Side-chain recognition between a nanobody and a CRM domain protein

A surface rich in charged and polar groups poses a hard problem for a binder, because water already solvates it well and every group buried must be compensated. The site considered here, on a CRM domain-containing protein from Verrucomicrobiota, is such a surface. Its loops and an adjoining helix mix lysines, carboxylates and amides with a few nonpolar side chains.

The target sequence is: MPTEITGSQKRQLRGLAQKLEPLLKIGKNGLSQAFIKSASETLDLHELVKVRFTEFKDERKELAKQLAEKTDAHLIAIVGHVAVFYRQNSDVEKRKIRLK

The starting nanobody sequence is: EVQVVESGGGLVQPGGSLRLSCAASGFTVSFSDVVIGWYRQAPGNQHERVAIILPADTTLYPDSVKGRFTISRDNAKNTGYLQMNSLKSEDTAVYYCATRDSLDDDEKMKYWGQGTQVTVSS

Predicted starting complex, target first:
Amino acid sequence: MPTEITGSQKRQLRGLAQKLEPLLKIGKNGLSQAFIKSASETLDLHELVKVRFTEFKDERKELAKQLAEKTDAHLIAIVGHVAVFYRQNSDVEKRKIRLK
Amino acid sequence: EVQVVESGGGLVQPGGSLRLSCAASGFTVSFSDVVIGWYRQAPGNQHERVAIILPADTTLYPDSVKGRFTISRDNAKNTGYLQMNSLKSEDTAVYYCATRDSLDDDEKMKYWGQGTQVTVSS
């Protein structure tokens, strides 16, 4: 499990993320416990996940940083009102993304 | 009926500190499910949000106060707090506590106190 990712790896992940649809939305309650749990489960399934901000758009950078911390994920990019997160699955056999 | 009362305002020198309290009552949900925000209004200006605490204790601050102001709450006392450090003359305003039930459909803050004056003398 990588603890750090390189600039080159971030560019790879941004490229992969362009064709993804947001699977999660941050609404009026921000990072509720239910949302954090859903985000962590979605990261386990997909490793690379887009999250759309429907609320707190002016604070999206700060909320994205907090979500990354609370899910132990990497914040890869923020494009418009969408943040991109990556968390490698700890089970090697479940990994779907190969960073190089 | 939900009631919100601020206290703790006053006159303070630049660089000083104040702690504001927001006593809330009448909510039918756990206080941990109440969203608490602090807003301020100087004469001639609109309300500016300076802190908000959301469920799971997610906190947000604008750059103008980040690092100087800290929002918190004591769920056993149904009370929110705003710790204000390193106060500047620009922080002079009436400070309002505003709340909403996080389980309510409405996204806007619903219950507002009457405000407490903070004056930072230069």
């Amino acid at each position: 499990m990588p603890t750090e990712i390189t600039g080159s790896q971030k560019r790879q992940l941004r490229g992969l993320a362009q064709k993804l649809e947001p699977l999660l939305k941050i609404g009026k309650n921000g990072l509720s416990q239910a949302f954090i749990k859903s985000a962590s489960e979605t990261l386990d399934l997909h490793e690379l996940v887009k999250v759309r901000f429907t609320e707190f758009k002016d604070e999206r950078k700060e909320l994205a940083k907090q979500l990354a911390e609370k899910t132990d994920a990497h914040l890869i990019a923020i494009v418009g009102h969408v943040a991109v997160f990556y968390r490698q699955n700890s089970d090697v056999e479940k990994r779907k993304i190969r960073l190089k | 009926e939900v009631q919100v009362v601020e206290s703790g305002g006053g006159l303070v020198q630049p660089g000083g500190s104040l702690r504001l309290s927001c006593a809330a009552s009448g909510f039918t949900v756990s206080f941990s499910d109440v969203v608490i925000g602090w807003y301020r209004q100087a004469p001639g200006n609109q309300h500016e949000r300076v802190a908000i605490i959301l469920p799971a204790d997610t906190t947000l601050y604008p750059d103008s106060v980040k690092g100087r102001f800290t929002i918190s709450r004591d769920n056993a006392k149904n009370t929110g707090y705003l710790q204000m450090n390193s106060l500047k003359s620009e922080d002079t305003a009436v400070y309002y506590c505003a709340t909403r039930d996080s389980l309510d459909d409405d996204e806007k803050m619903k219950y507002w106190g009457q405000g407490t004056q903070v004056t930072v003398s230069s």

In the starting complex, the nanobody's CDR2 lies across target N29, F56 and the helix bearing E62, L63 and Q66. CDR3 meets target K28 and N29, and framework residue R49 forms a salt bridge with target E59. Every structure described, and every gain, loss or lack of effect, is a computed estimate and not a measurement. All mutations are in the nanobody, and each mutant is made from and compared with the working design, the best sequence up to that point.

The first mutant combines A56T and L60R in CDR2. A56 rests against target S32 and Q33 and makes a backbone hydrogen bond to K70, while L60 lies among target F56, E59, E62 and L63. The pair is predicted to impair binding severely, and no reliable model of the complex results. Arginine might seem suited to the glutamates, but its charge may be poorly tolerated beside the nonpolar residues. The effect cannot be separated from that of the threonine.

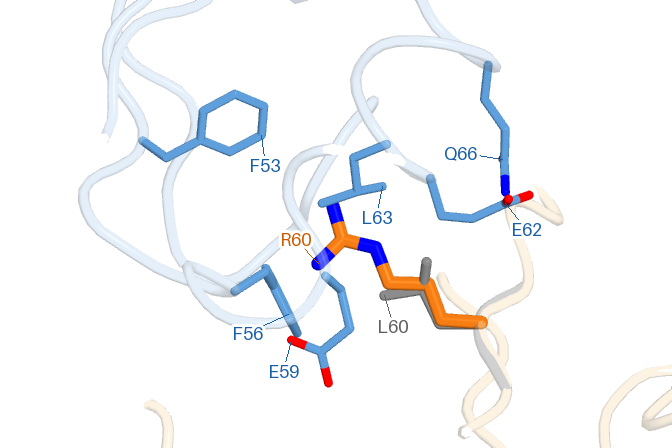
L60R laid onto the earlier design's pose, with the old side chain gray, the new one orange, and target residues including F56, E59, E62 and L63 blue. These views use one predicted model apiece and draw its polar contacts as dashes; some don't hold up in repeat predictions, and the text doesn't count them.

S102A removes a hydroxyl from a CDR3 residue whose backbone hydrogen-bonds to target N29. The predicted effect is neutral, and serine is retained. Alanine makes the same bond, which suggests that the hydroxyl contributes little in this pose.

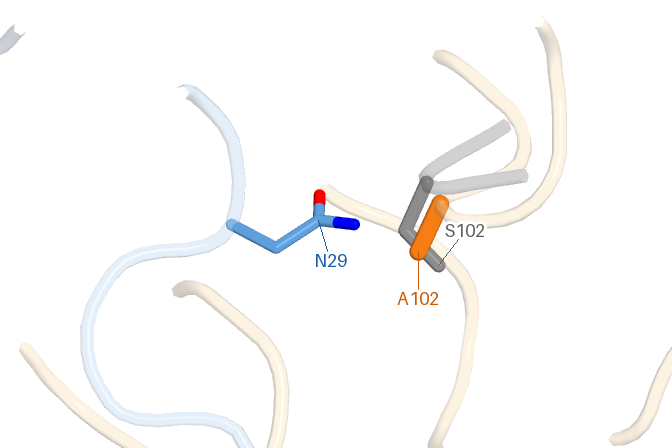
S102A beside target N29.

L60I replaces the leucine that touches target F56, E59, E62 and L63 with its isomer. This mutant is predicted to bind more weakly, and its placement on the target is uncertain. Isoleucine branches closer to the backbone, so it may fit less well among these neighbours despite its similar hydrophobicity.

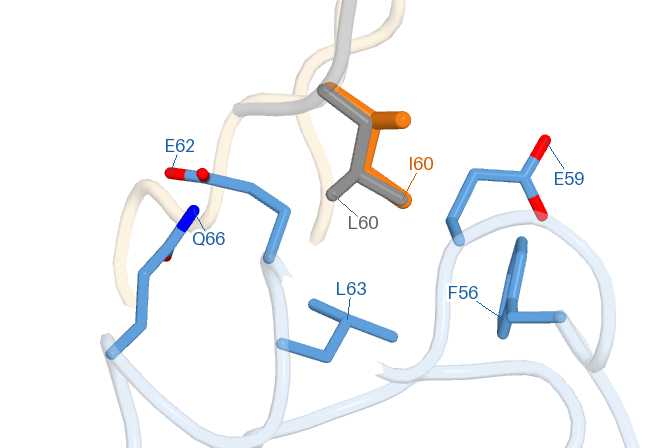
L60I with target F56, E59, E62, L63 and Q66.

E107D shortens a CDR3 side chain that leans on target K28 and sits near the like charge of target E55. Affinity is expected to stay about the same, and the mutation is not adopted. Aspartate preserves both the contact and the nearby repulsion, so the balance probably changes little.

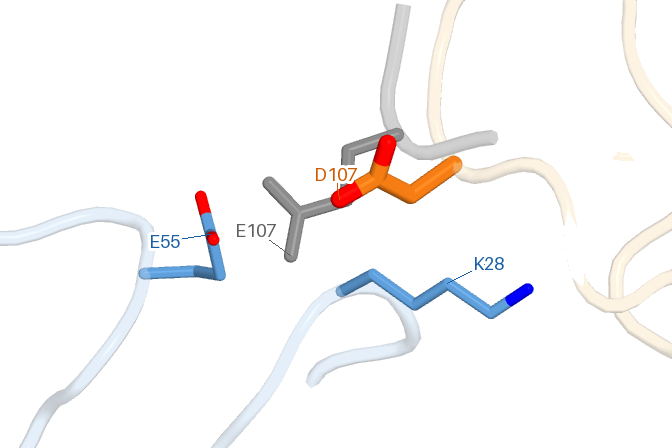
E107D with target K28 and E55.

L60F puts an aromatic ring where leucine meets target F56, E59, E62 and L63. The predicted effect is negative, with no dependable binding geometry. A ring could in principle pair with target F56, but it may be too broad and rigid for the available space.

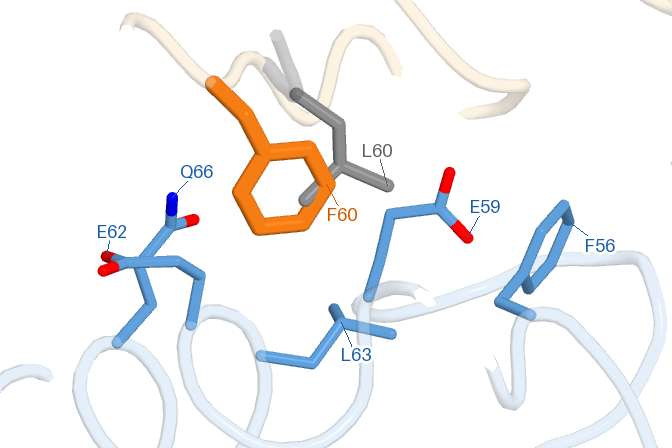
L60F among target F56, E59, E62, L63 and Q66.

V35I in CDR1 and D106S in CDR3 alter residues that only graze target N29 and K28, respectively. The mutant is about level by the score, and neither mutation is kept. I35 brushes both target residues, and S106 gains a backbone hydrogen bond to target K28. Such a bond may bring little net benefit when it replaces one to water.

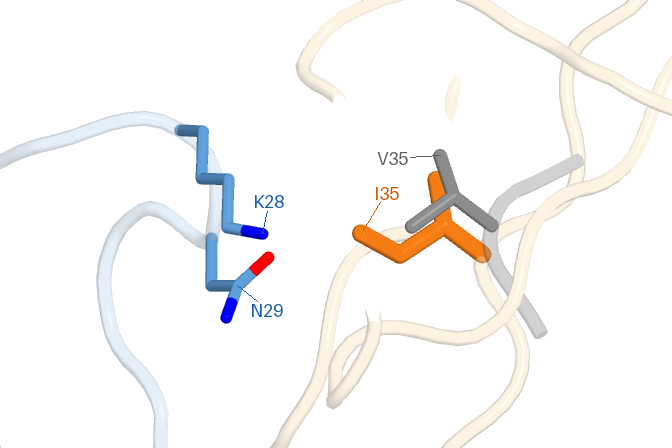
V35I near target K28 and N29.

L60W places the largest aromatic side chain at the leucine's contact with target F56, E59, E62 and L63. It is expected to reduce affinity, and the complex cannot be modelled with confidence. As with phenylalanine, a mismatch of shape is a plausible cause. The starting sequence remains the working design.

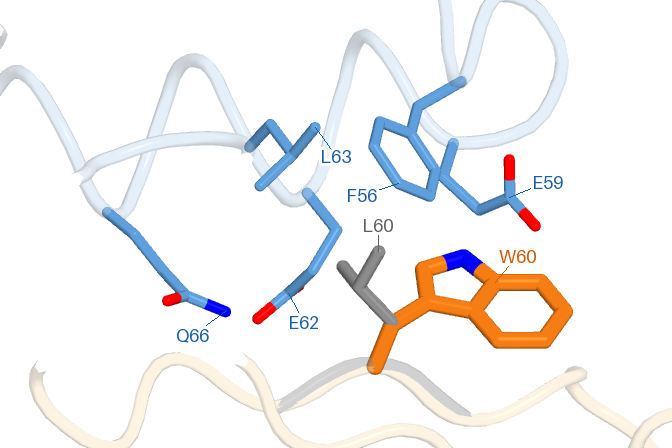
L60W laid onto the earlier design's pose, with target F56, E59, E62, L63 and Q66.

D33M in CDR1 and L103Y in CDR3 change two residues that have no lasting contact with the target. Together they are predicted to improve binding, and this mutant becomes the working design. M33 now lies against target N29, and Y103 against target K28. A flexible thioether can adapt to an uneven loop and an aromatic ring can cover a lysine's methylene groups, so either mutation could contribute.

The nanobody also shifts on the site. Its L54 reaches target L63, P55 reaches target F56, and E107 hydrogen-bonds to the backbone of target F56. In exchange, P55 leaves target S32, and L60 leaves target F56 and L63. The predicted gain may owe as much to this rearrangement as to the new side chains.

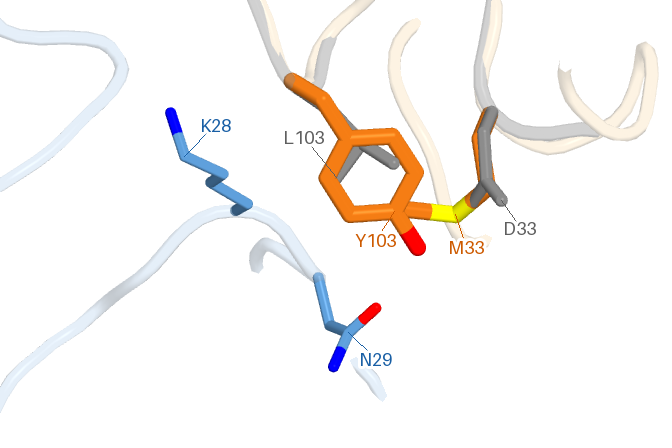
D33M and L103Y with target K28 and N29, the old binder laid onto the new pose.

M33Y is paired with T58A in CDR2. The methionine rests on target N29, while the threonine only skims target L31, L63 and Q66. The mutant is predicted to bind far more weakly and has no well-defined position on the target. The ring may crowd the target loop, or the threonine may help shape CDR2, but the pair does not distinguish these explanations.

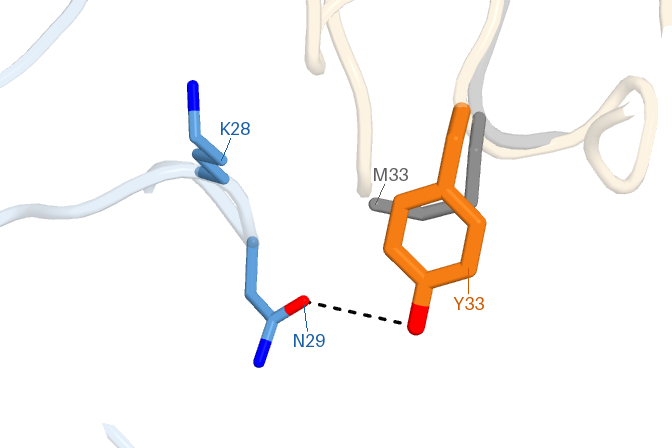
M33Y beside target K28 and N29.

M33Q and Y103W replace the methionine on target N29 and the tyrosine on target K28. The predicted effect is strongly negative, and no trustworthy pose emerges. Glutamine has roughly the reach of methionine but is costlier to take out of water, and tryptophan is bulkier than tyrosine. Either difference might disturb the fit against this loop.

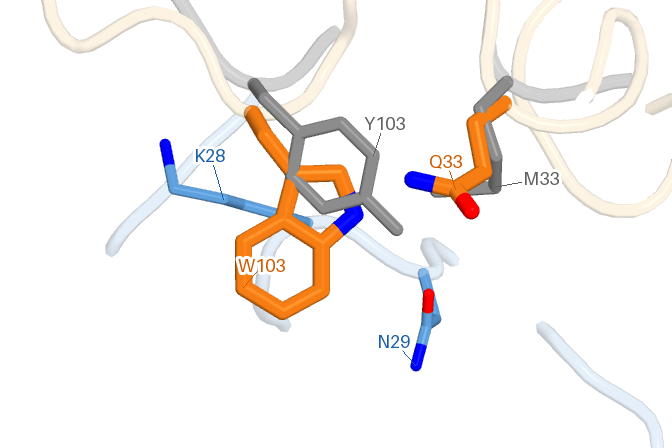
Y103W and M33Q with target K28 and N29.

M33H and E107H introduce two histidines. In the working design, M33 touches target N29. E107 touches target E55 and hydrogen-bonds to the backbone of target F56 and K57, although the negative charges of target E55 and E59 are close. The mutant is inferior by the score. H33 forms a hydrogen bond to target N29, but H107 has no persistent contact. A carboxylate is a good acceptor for backbone amides, and losing those bonds may outweigh any relief from repulsion, though the change at position 33 could also be responsible.

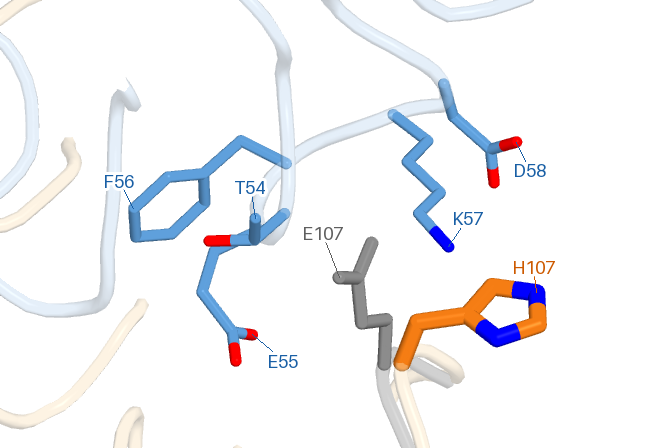
E107H beside target T54, E55, F56, K57 and D58.

M33N and V35Y both fall in CDR1, where M33 meets target N29 and V35 lies at the edge of contact with target F56. They are expected to reduce affinity sharply, and the binding mode is left unresolved. Asparagine may be too short and polar to stand in for methionine, or tyrosine too large for the valine's place.

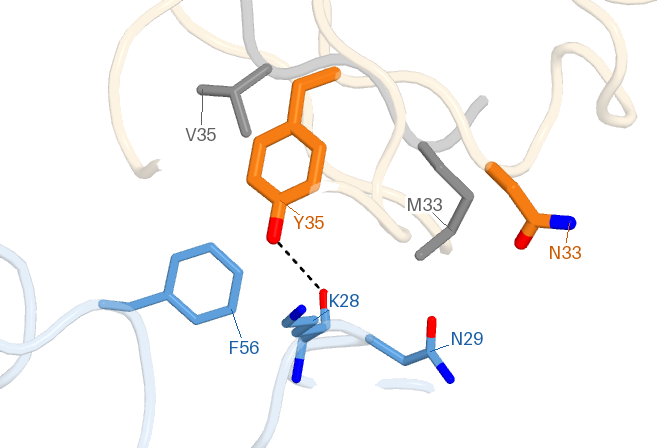
V35Y and M33N with target K28, N29 and F56.

P55N replaces the CDR2 proline that sits against target N29 and F56. This single mutation is predicted to impair binding greatly, leaving no reliable pose. Proline offers a compact nonpolar surface and restricts the backbone, and the loss of either property could explain the result.

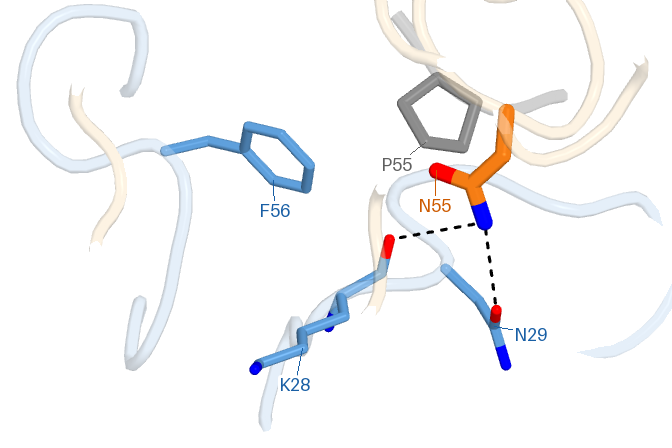
P55N near target K28, N29 and F56.

D101S removes a negative charge from a CDR3 position that makes no stable contact with the target. The mutant is predicted to bind more tightly and becomes the working design. Serine makes no stable contact either, so the contacts do not explain the gain. Weaker long-range repulsion from the target's acidic residues is one possibility, and an altered loop conformation is another.

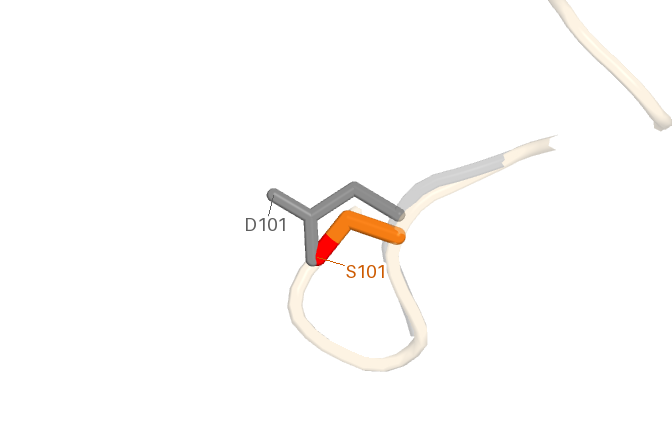
D101S, with no target residue close enough to be drawn.

L60I is now made in a background carrying M33, S101 and Y103, where the leucine touches only target E59 and E62. Here it is expected to enhance affinity, and it is carried forward. I60 keeps the same partners. Elsewhere, S102 comes against target F56, while E107 gains a hydrogen bond to the backbone of target D58 and moves away from the charge of target E59. The same mutation has a negative predicted effect in the starting design. A likely reason for the reversal is that position 60 no longer has to fit against target F56 and L63 after the shift in pose.

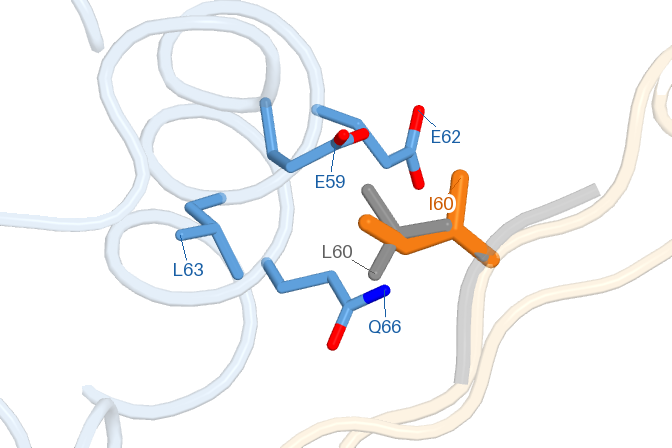
L60I with target E59, E62, L63 and Q66.

P55L and R100E exchange the proline on target N29 and F56 and reverse the charge of a CDR3 arginine that now only grazes target F56. The mutant is far inferior by the score and cannot be placed with confidence. Taken with P55N, this is consistent with a need for the proline ring itself, but a new carboxylate near an acidic target loop could also account for the loss.

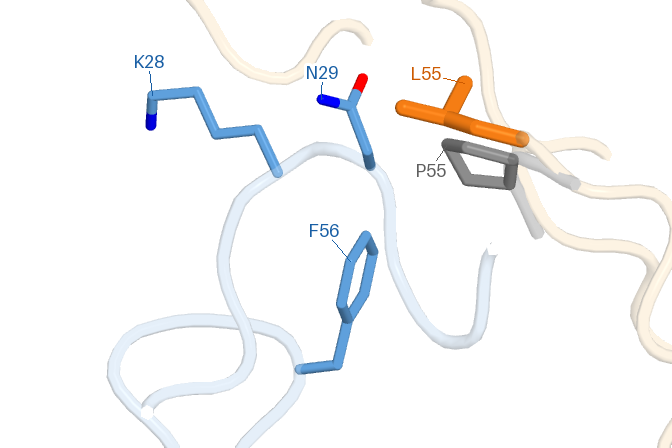
P55L laid onto the earlier design's pose, with target K28, N29 and F56.

L54R puts a charged side chain in place of the CDR2 leucine that contacts target F56 and L63. It is predicted to bind much more weakly, with no credible arrangement of the complex. The probable cause is that a bulky guanidinium group must shed water against nonpolar partners that cannot replace its hydrogen bonds.

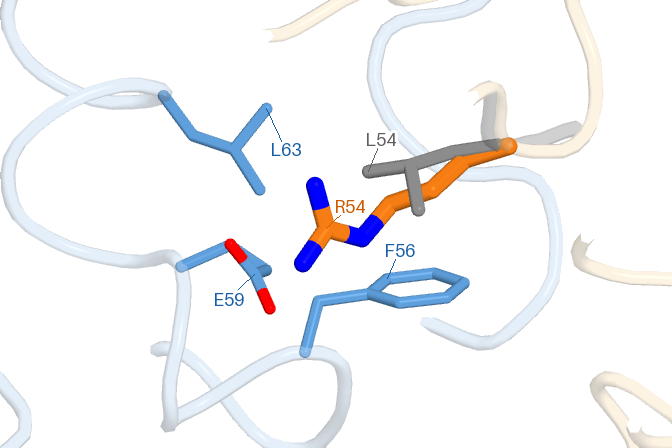
L54R with target F56, E59 and L63.

The best design of the series carries D33M, L60I, D101S and L103Y. It is predicted to bind far more tightly than the starting nanobody, and its interface is modelled with confidence.

Its sequence is: EVQVVESGGGLVQPGGSLRLSCAASGFTVSFSMVVIGWYRQAPGNQHERVAIILPADTTIYPDSVKGRFTISRDNAKNTGYLQMNSLKSEDTAVYYCATRSSYDDDEKMKYWGQGTQVTVSS

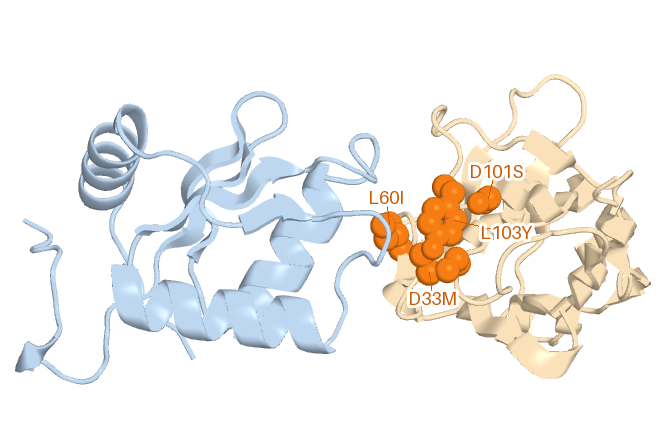
The whole final complex, with the target pale blue, the binder pale orange, and the side chains that differ from the start as orange spheres.

The predictions favor a binder that covers the site's small nonpolar patch with closely fitted CDR2 side chains: leucine at 54 against target F56 and L63, and proline at 55 against target N29 and F56. Position 60 does best with a medium aliphatic residue, leucine in the starting pose and isoleucine in the shifted one. Methionine at 33 and tyrosine at 103 are favored as a pair over target K28 and N29, and serine is preferred to aspartate at 101. Polar contacts complete the modelled interface, with R49 paired to target E59, the T59 backbone bonded to target Q66, and E107 bonded to the target backbone from F56 to D58.

The predictions disfavor arginine at 54, loss of the proline at 55 and, at least in the starting pose, aromatic rings at 60. On the less certain evidence of double mutants, they also argue against arginine at 60, polar or aromatic replacements for M33, and giving up the carboxylate at 107 merely because the target has acidic residues nearby.